# Fitting a nanobody to the helical face of an HMA domain

The surface this nanobody covers consists of two helices and their neighbouring loops, where glutamates lie among small and hydrophobic side chains. It belongs to an HMA domain-containing protein from Actinomycetota. Every structure and outcome here is a model's computed view of the interface, and none is a laboratory measurement.

Target: MSTSFVVEEAGCESCAALVRESLEPLGTVESVEIDEAADVSRVVLSGAVTEAEVGAALAEASEGVGHAYRVRPGSWSD

Starting nanobody: QVQLQESGGGLVQAGGSLRLSCAASGTTSNIRRTGWYRQAPGKEREFVAAILFRGTTNYADSVKGRFTISRDNAKNTVYLQMNSLKPEDTAVYYCAVSAGEPLSRSFDKYWGQGTQVTVSS

In silico complex, binder last:
Amino acid sequence: MSTSFVVEEAGCESCAALVRESLEPLGTVESVEIDEAADVSRVVLSGAVTEAEVGAALAEASEGVGHAYRVRPGSWSD
Amino acid sequence: QVQLQESGGGLVQAGGSLRLSCAASGTTSNIRRTGWYRQAPGKEREFVAAILFRGTTNYADSVKGRFTISRDNAKNTVYLQMNSLKPEDTAVYYCAVSAGEPLSRSFDKYWGQGTQVTVSS
């Protein structure tokens, strides 16, 4: 089962790499597509994960990086 | 399942250096992130530095250029080298690890007991 969502403030390559690494414990990261103009990354993750679990991982990933990564409200699709 | 023991704290004059250690034991193979945090009296705990499984490091702005986080995987130990210490660095320093397995819905955070760092002017 694949889950998709949009991560805000993650429109750069280094942001996308950090987001990918931070989500790996929750499931297989199938793709991370960067949308620089919108300053987001679009993530597809396989596994039975919840939006709350992804949110917690992103909040931790935001420490020390100058971004507030979070799942865009309404973007969660599983 | 993970136990953490901090060490290396103490009293030091401003401008001095200390090296903190965070030794992990127990089920350590699934640690994905180790972080240092600090809490001064009357303040909220704040992030200091982190090192991720693949070696990425992040620092709070207040310590960049002065503190360095590193890891020795053979000893399951993460270090915080603190140089050019200032009185405002005085706090109890805690290490914390985040552990999880791929394709598992586990995400656990474990904390040490803390070590006191006091920087006198």
């Amino acid at each position: 089962m694949s889950t998709s969502f949009v991560v805000e403030e993650a429109g750069c390559e280094s942001c996308a790499a950090l987001v990918r690494e931070s989500l790996e414990p929750l499931g297989t990261v199938e793709s991370v597509e960067i949308d620089e103009a919108a300053d987001v990354s679009r993530v597809v993750l396989s596994g039975a994960v919840t939006e709350a679990e992804v949110g917690a991982a992103l909040a931790e990933a935001s420490e020390g990086v100058g971004h507030a990564y979070r799942v865009r409200p309404g973007s969660w699709s599983d | 399942q993970v136990q953490l023991q901090e060490s290396g704290g103490g009293l030091v004059q401003a401008g001095g250096s200390l090296r903190l250690s965070c030794a992990a034991s127990g089920t350590t193979s699934n640690i994905r992130r180790t972080g240092w945090y600090r809490q001064a009296p009357g303040k909220e705990r704040e992030f200091v530095a982190a090192i991720l499984f693949r070696g990425t490091t992040n620092y709070a702005d207040s310590v960049k250029g002065r503190f360095t986080i590193s890891r020795d995987n053979a000893k399951n130990t993460v270090y915080l080298q603190m140089n050019s210490l200032k009185p405002e660095d005085t706090a109890v320093y805690y290490c914390a690890v985040s552990a999880g397995e791929p394709l598992s819905r586990s995400f656990d955070k474990y904390w040490g007991q803390g070590t006191q760092v006091t920087v006198s002017s």

Numbering runs sequentially along each chain and follows no antibody scheme. Each round edits the parent sequence, meaning the best nanobody so far.

## CDR1 and CDR2 against the helices

Round 1 tests R32K/R33H/G55R/L103E, which on a first look is predicted to hurt binding. In the parent, CDR1's R32 and R33 form salt bridges with target E60 and E63, while G55 in CDR2 and L103 in CDR3 make little contact. The variant has no reliable pose. Histidine is mostly uncharged, so it may serve this acidic patch poorly, but the edits cannot be separated.

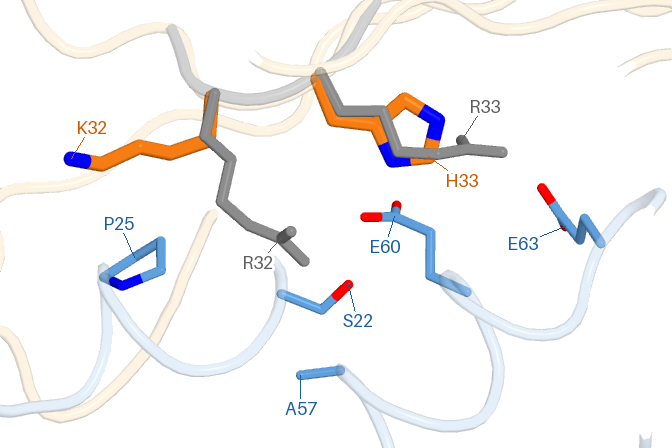
R32K/R33H overlaid on the parent's pose near target S22, E60 and E63, with old side chains gray, new ones orange and target residues blue. These views use one predicted model apiece and draw its polar contacts as dashes; the text follows the consensus of the predictions, so the two can differ.

In round 2, L52K/Y59W is predicted to reduce affinity. In CDR2, L52 rests against target E21 and Y59 grazes target G64. Lysine might seem a natural partner for a glutamate, yet the model finds no convincing placement, leaving the cause open.

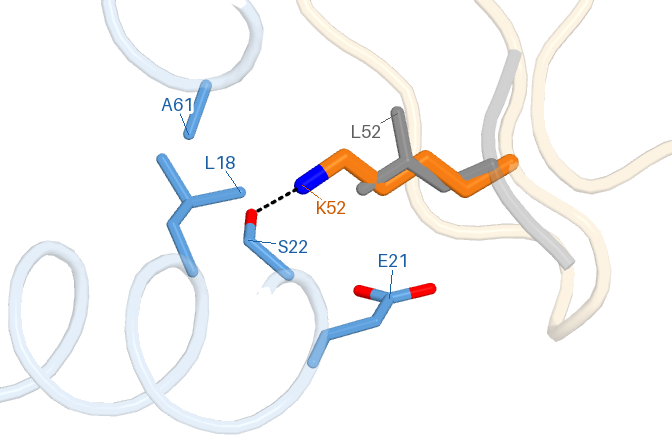
L52K beside target L18, E21, S22 and A61.

Round 3's R33I/P102D probably binds worse than the parent, by prediction. Isoleucine cannot keep R33's salt bridge to target E63, and CDR3's new aspartate puts negative charge near target E24. Either could explain why no dependable pose emerges.

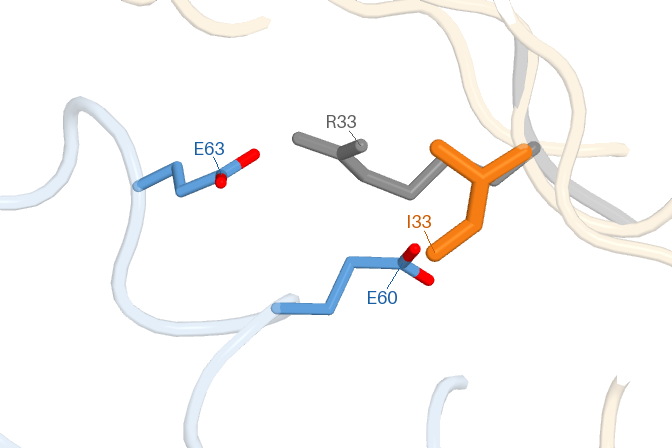
R33I overlaid on the parent's pose, near target E60 and E63.

Round 4 brings L52Y/G100F, and modelled binding improves greatly. Where leucine touched target E21, Y52 lies against target L18 and A61 and hydrogen-bonds to the A61 backbone. In CDR3, G100 had no lasting contact, whereas F100 covers target P25 and L26, a nonpolar patch well suited to a ring. Binder R105 also gains a hydrogen bond to the backbone of target L26. Either edit may be responsible, and both pass into the new parent.

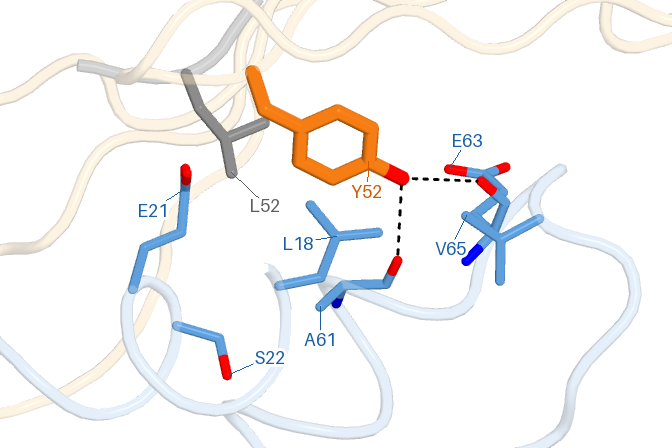
L52Y among target L18, E21, A61 and E63.

In round 5, Y52M/S98G is predicted to lower affinity. Methionine keeps the contact with target L18 but loses A61. Glycine removes the CDR3 hydroxyl that hydrogen-bonds to target E60, and framework Y37 stops leaning on target E63. These losses along one helix plausibly add up.

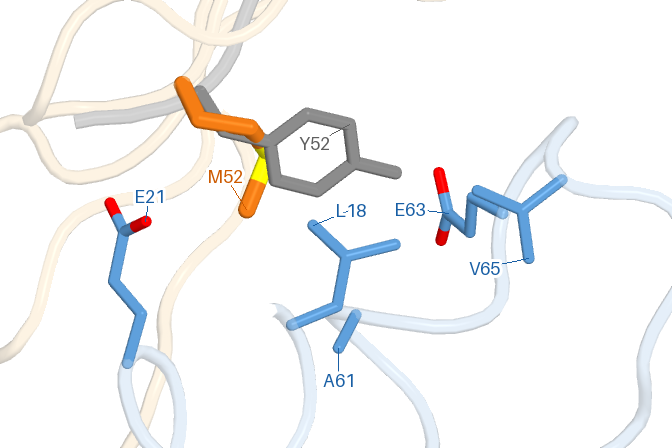
Y52M near target L18, A61 and E63.

## CDR3 and its neighbouring loops

Against the parent, round 6's R33L/F107L is expected to bind worse. The nanobody adopts a different pose: L33 meets target P25, giving up arginine's bonds to target E63, and CDR3's position 107 moves from target A57 and E60 to A17, L18 and E21. The shift suggests that one or both original residues help set the orientation.

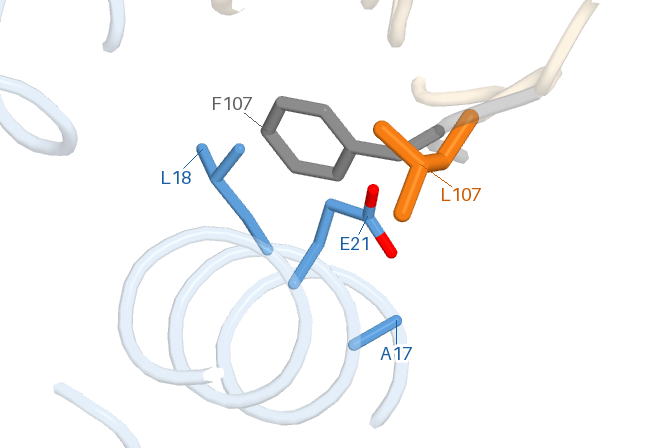
F107L with target A17, L18 and E21, the parent overlaid on the new pose.

Round 7 tries Y52L/L103G, which appears in the model to hurt binding. Leucine touches target L18 and E21 but lacks tyrosine's hydrogen bond to the A61 backbone. Position 103 has no stable contact either way, though glycine could loosen CDR3, so the loss cannot be pinned on position 52.

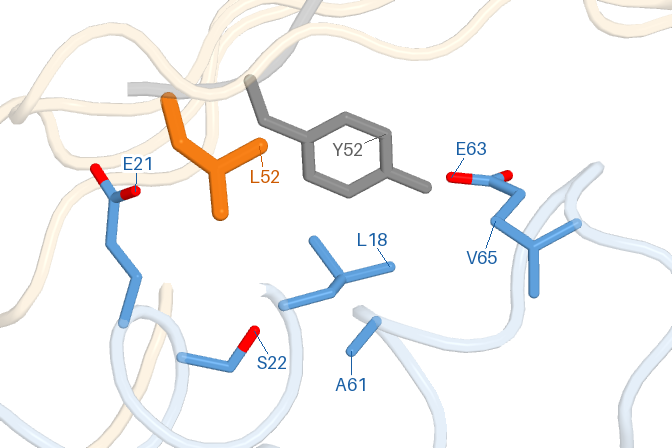
Y52L beside target L18, E21 and A61.

In round 8, T56V/R105M is predicted to reduce affinity. Binder R105 forms a salt bridge with target E53 and hydrogen-bonds to the backbones of target L26 and A48. Methionine has length but no charge or donor groups, and only brushes the area. New contacts from CDR2's V56 to target E21 and from binder F107 to target L26 apparently do not compensate.

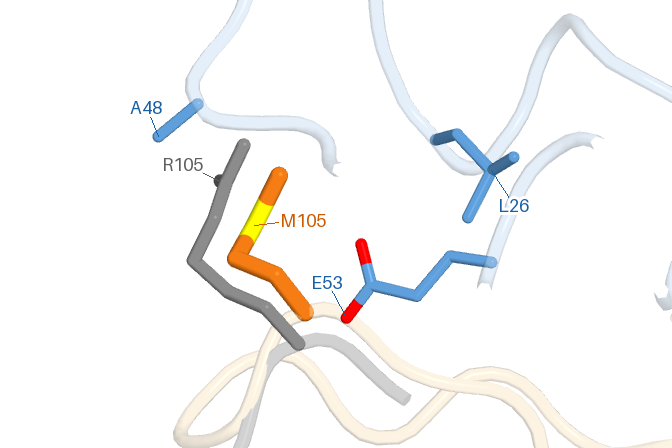
R105M near target L26, A48 and E53, the parent overlaid on the new pose.

## Around the target's glutamates

Round 9's R33L/Y52I/F53S/F107L is expected to bind far worse than the parent. It removes the side chains that bond to target E63 and A61, and the ring lying on target A57 and E60. Binder F53 bonds to target E21 through its backbone, which serine could in principle also do. With no trustworthy pose, the damage cannot be apportioned.

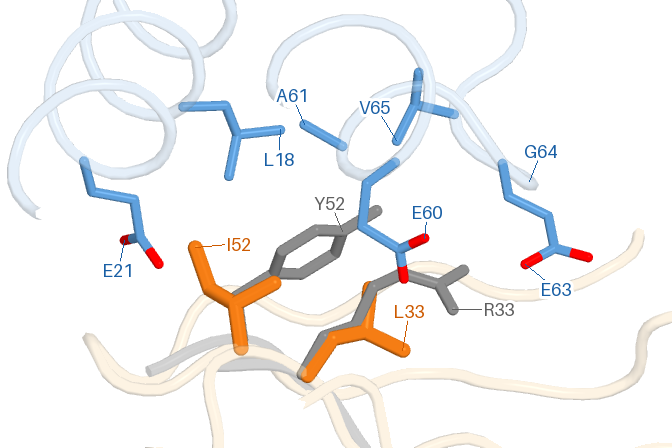
Y52I/R33L overlaid on the parent's pose, near target L18, A61 and E63.

Round 10 tests R33I/Y52H/F53Y/S98D, and modelled binding suffers badly. Again no pose is convincing. Beyond the altered CDR2 rings, the variant loses a positive charge at target E63 and puts a negative one where serine met target E60, both likely liabilities on an acidic surface.

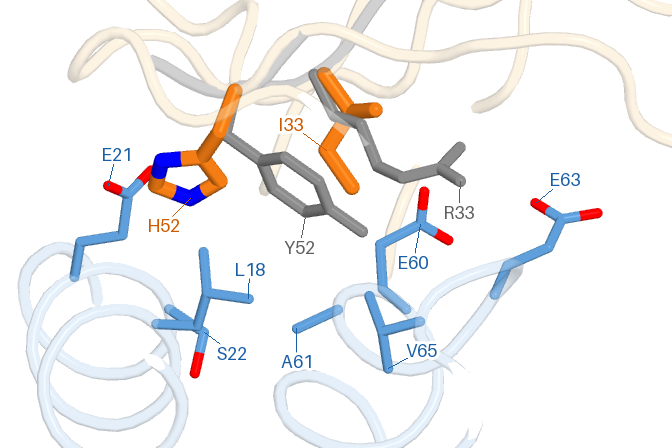
Y52H/R33I overlaid on the parent's pose, near target L18, A61 and E63.

In round 11, S98N/K109P is predicted to reduce affinity sharply. In the parent's CDR3, S98 hydrogen-bonds to target E60 and K109 pairs with target E63. Proline erases that charge and constrains the backbone, while asparagine takes more room than serine. The model cannot place the variant with any assurance.

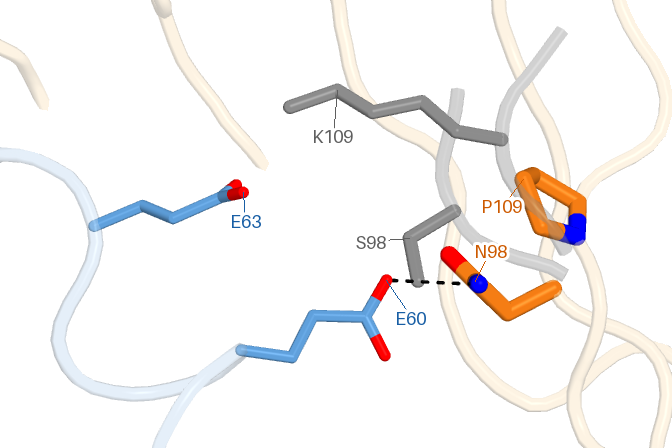
S98N/K109P beside target E60 and E63.

Round 12's R32L/A99V comes out as a probably weaker binder in the model. By now binder R32 forms a salt bridge with target E24, hydrogen-bonds to the backbone of target E21 and lies along P25. Leucine keeps only the P25 contact, and a new touch between binder N58 and target L18 does not rescue it. CDR3's position 99 stays clear of the target, making the lost polar bonds the likelier cause.

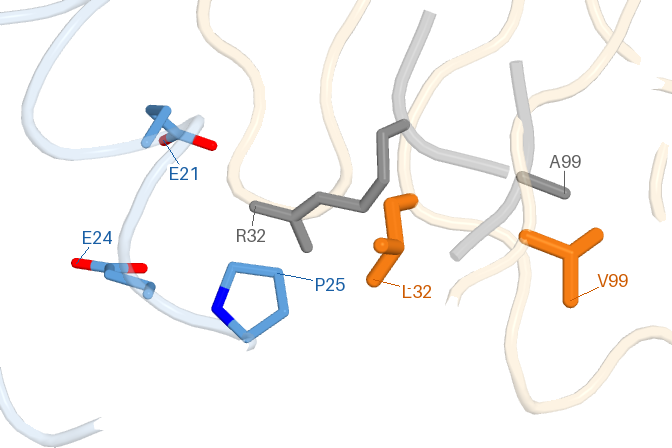
R32L/A99V near target E21, E24 and P25.

Round 13 tries R33L/Y52S, which looks very damaging to predicted binding and yields no reliable pose. Leucine cannot pair with target E63, and serine is probably too short to span target L18 and A61 as tyrosine does.

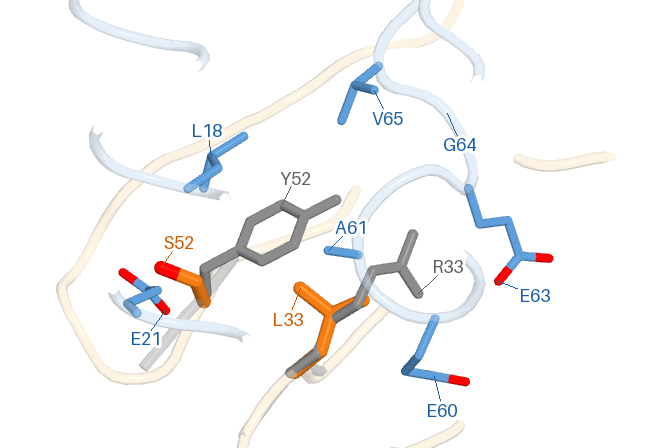
Y52S/R33L overlaid on the parent's pose, near target L18, A61 and E63.

## Across the two helices

In round 14, F53L/S98D is predicted to weaken affinity greatly. Aspartate replaces serine's hydrogen bond to target E60 with a like charge close by, which should repel. Binder position 53 also loses its backbone hydrogen bond to target E21, although binder T56 now touches that residue.

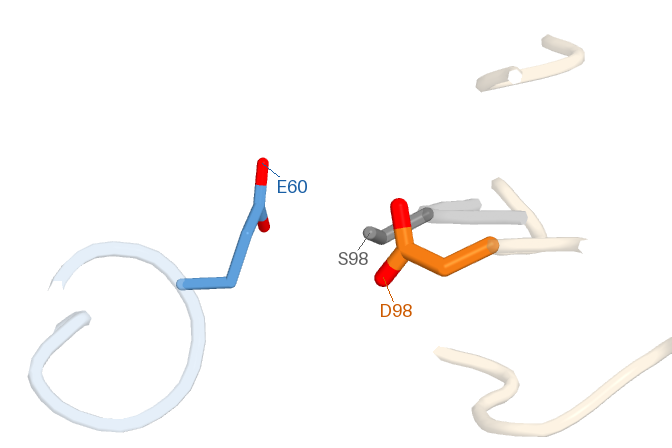
S98D beside target E60.

Relative to the parent, round 15's N58L/A99V/S104T/F107Y is expected to bind better. Y107 keeps the ring against target A57 and E60, and its hydroxyl reaches the backbone of target S22 on the other helix. CDR2's L58 touches target V65, as asparagine did, while V99 and T104 in CDR3 make no lasting contact. The added hydrogen bond is an appealing explanation, though it is not tested alone. All four edits carry forward.

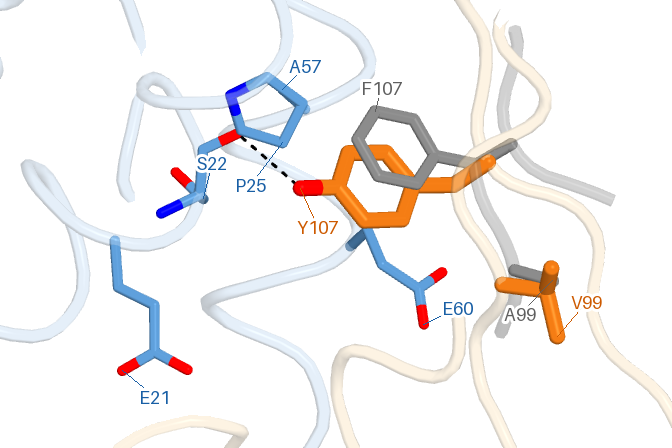
F107Y/A99V with target S22, A57 and E60.

Round 16 tests Y52L/E101I, which in the model seems to help binding. Leucine gives up the hydrogen bond to target A61 and nestles against target A17, L18 and E21. Binder R33 leaves target E63 to lie against L18 and A61. In the framework, Y37 loses its bond to target E63, while F47 gains a backbone hydrogen bond with target G64.

CDR3's position 101 has no steady contact, but removing its negative charge may ease the approach to an acidic target. Since Y52L was part of a loss in round 7, its value may depend on the accompanying residues. This variant becomes the parent.

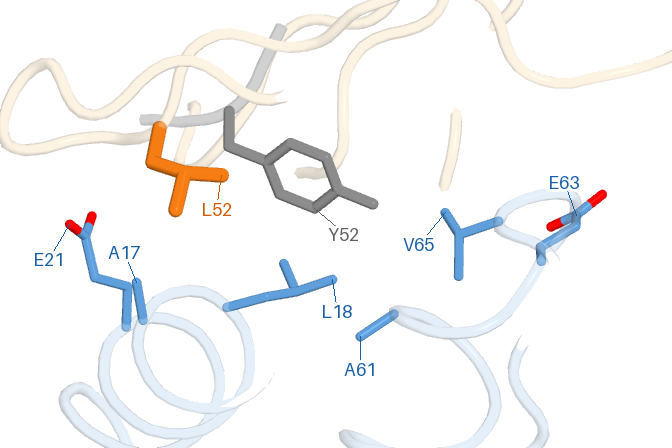
Y52L among target A17, L18, E21 and A61.

In round 17, R54I/Y107Q is predicted to cut affinity severely. Isoleucine still touches target E21, but CDR2 loses its salt bridge to target E24. Glutamine scarcely reaches target E60 and loses tyrosine's contacts with target S22 and A57. Binder R33 also lets go of target L18, E60 and A61, and framework Y37's return to target E63 seems a poor exchange.

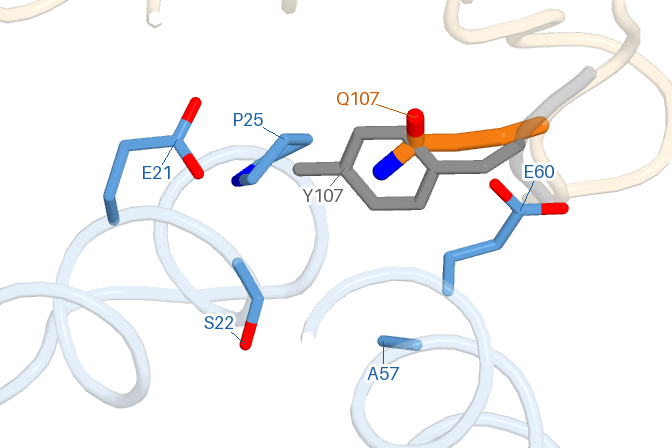
Y107Q near target S22, A57 and E60.

Round 18's L52Y/S98N is expected to bind far worse than the parent. Tyrosine regains the backbone of target A61, and asparagine still hydrogen-bonds to target E60. However, binder R33 swings back to target E63, abandoning L18, E60 and A61. Tyrosine and arginine may compete for the same space, though S98N, also present in round 11, could share the blame.

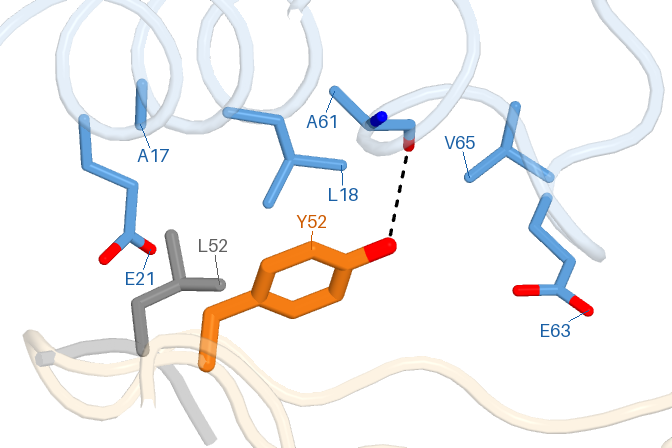
L52Y among target A17, L18, A61 and E63.

Round 19 tries R33M/R54H/R105L/Y107F, and computed binding falls steeply. Removing these arginines costs the salt bridges to target E60, E24 and E53. M33 only grazes target L18, H54 manages a hydrogen bond to target E24, and L105 merely rests against target E53. F107 keeps its ring contacts with target A57 and E60 but loses the bond to S22. Nonpolar contact apparently cannot replace this polar network.

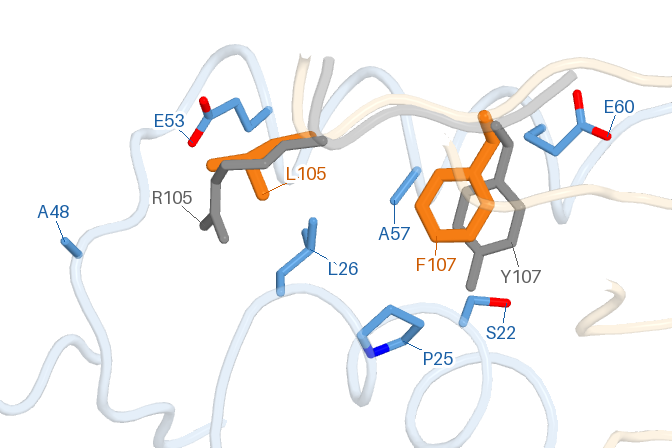
Y107F/R105L near target S22, L26, E53 and E60.

## What this surface asks of a binder

The best design comes from round 16 and differs from the start by N58L/A99V/G100F/E101I/S104T/F107Y, with position 52 back at leucine. Its interface is confidently modelled, and it is predicted to bind far better than the starting nanobody.

Final nanobody: QVQLQESGGGLVQAGGSLRLSCAASGTTSNIRRTGWYRQAPGKEREFVAAILFRGTTLYADSVKGRFTISRDNAKNTVYLQMNSLKPEDTAVYYCAVSVFIPLTRSYDKYWGQGTQVTVSS

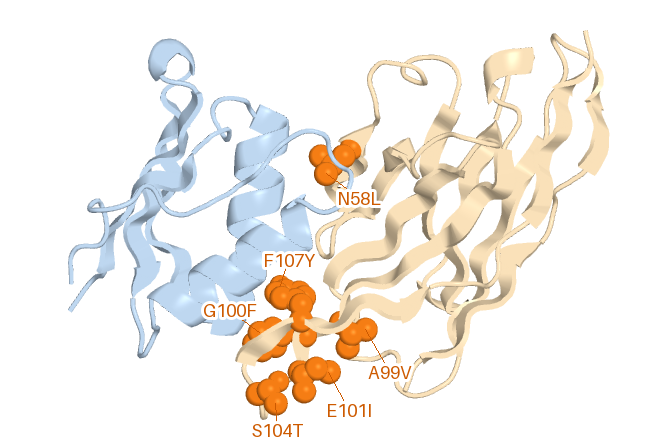
The final complex, with the target pale blue, the binder pale orange and side chains that differ from the start as orange spheres.

The predictions favor positive side chains facing the target's glutamates: binder R32 and R54 at E24, R33 at E60, R105 at E53, and K109 at E60 and E63. Arginine suits this face because it can also lie along nonpolar residues and donate hydrogen bonds to exposed backbone.

Between those charges, they favor a ring at binder position 100 over target P25 and L26, and tyrosine at 107, linking target S22 with A57 and E60. Leucines at binder 52 and 58 cover the area around target L18, although the preference at 52 appears to depend on context. A small hydrogen-bond donor, serine, suits position 98 beside target E60, and the binder's backbone at 53 and 54 holds target E21.

Because edits always come in groups, these preferences remain inferences. The predictions argue against stripping the interface arginines, shrinking the ring at 107, putting proline at 109, or adding negative charge beside the target's glutamates.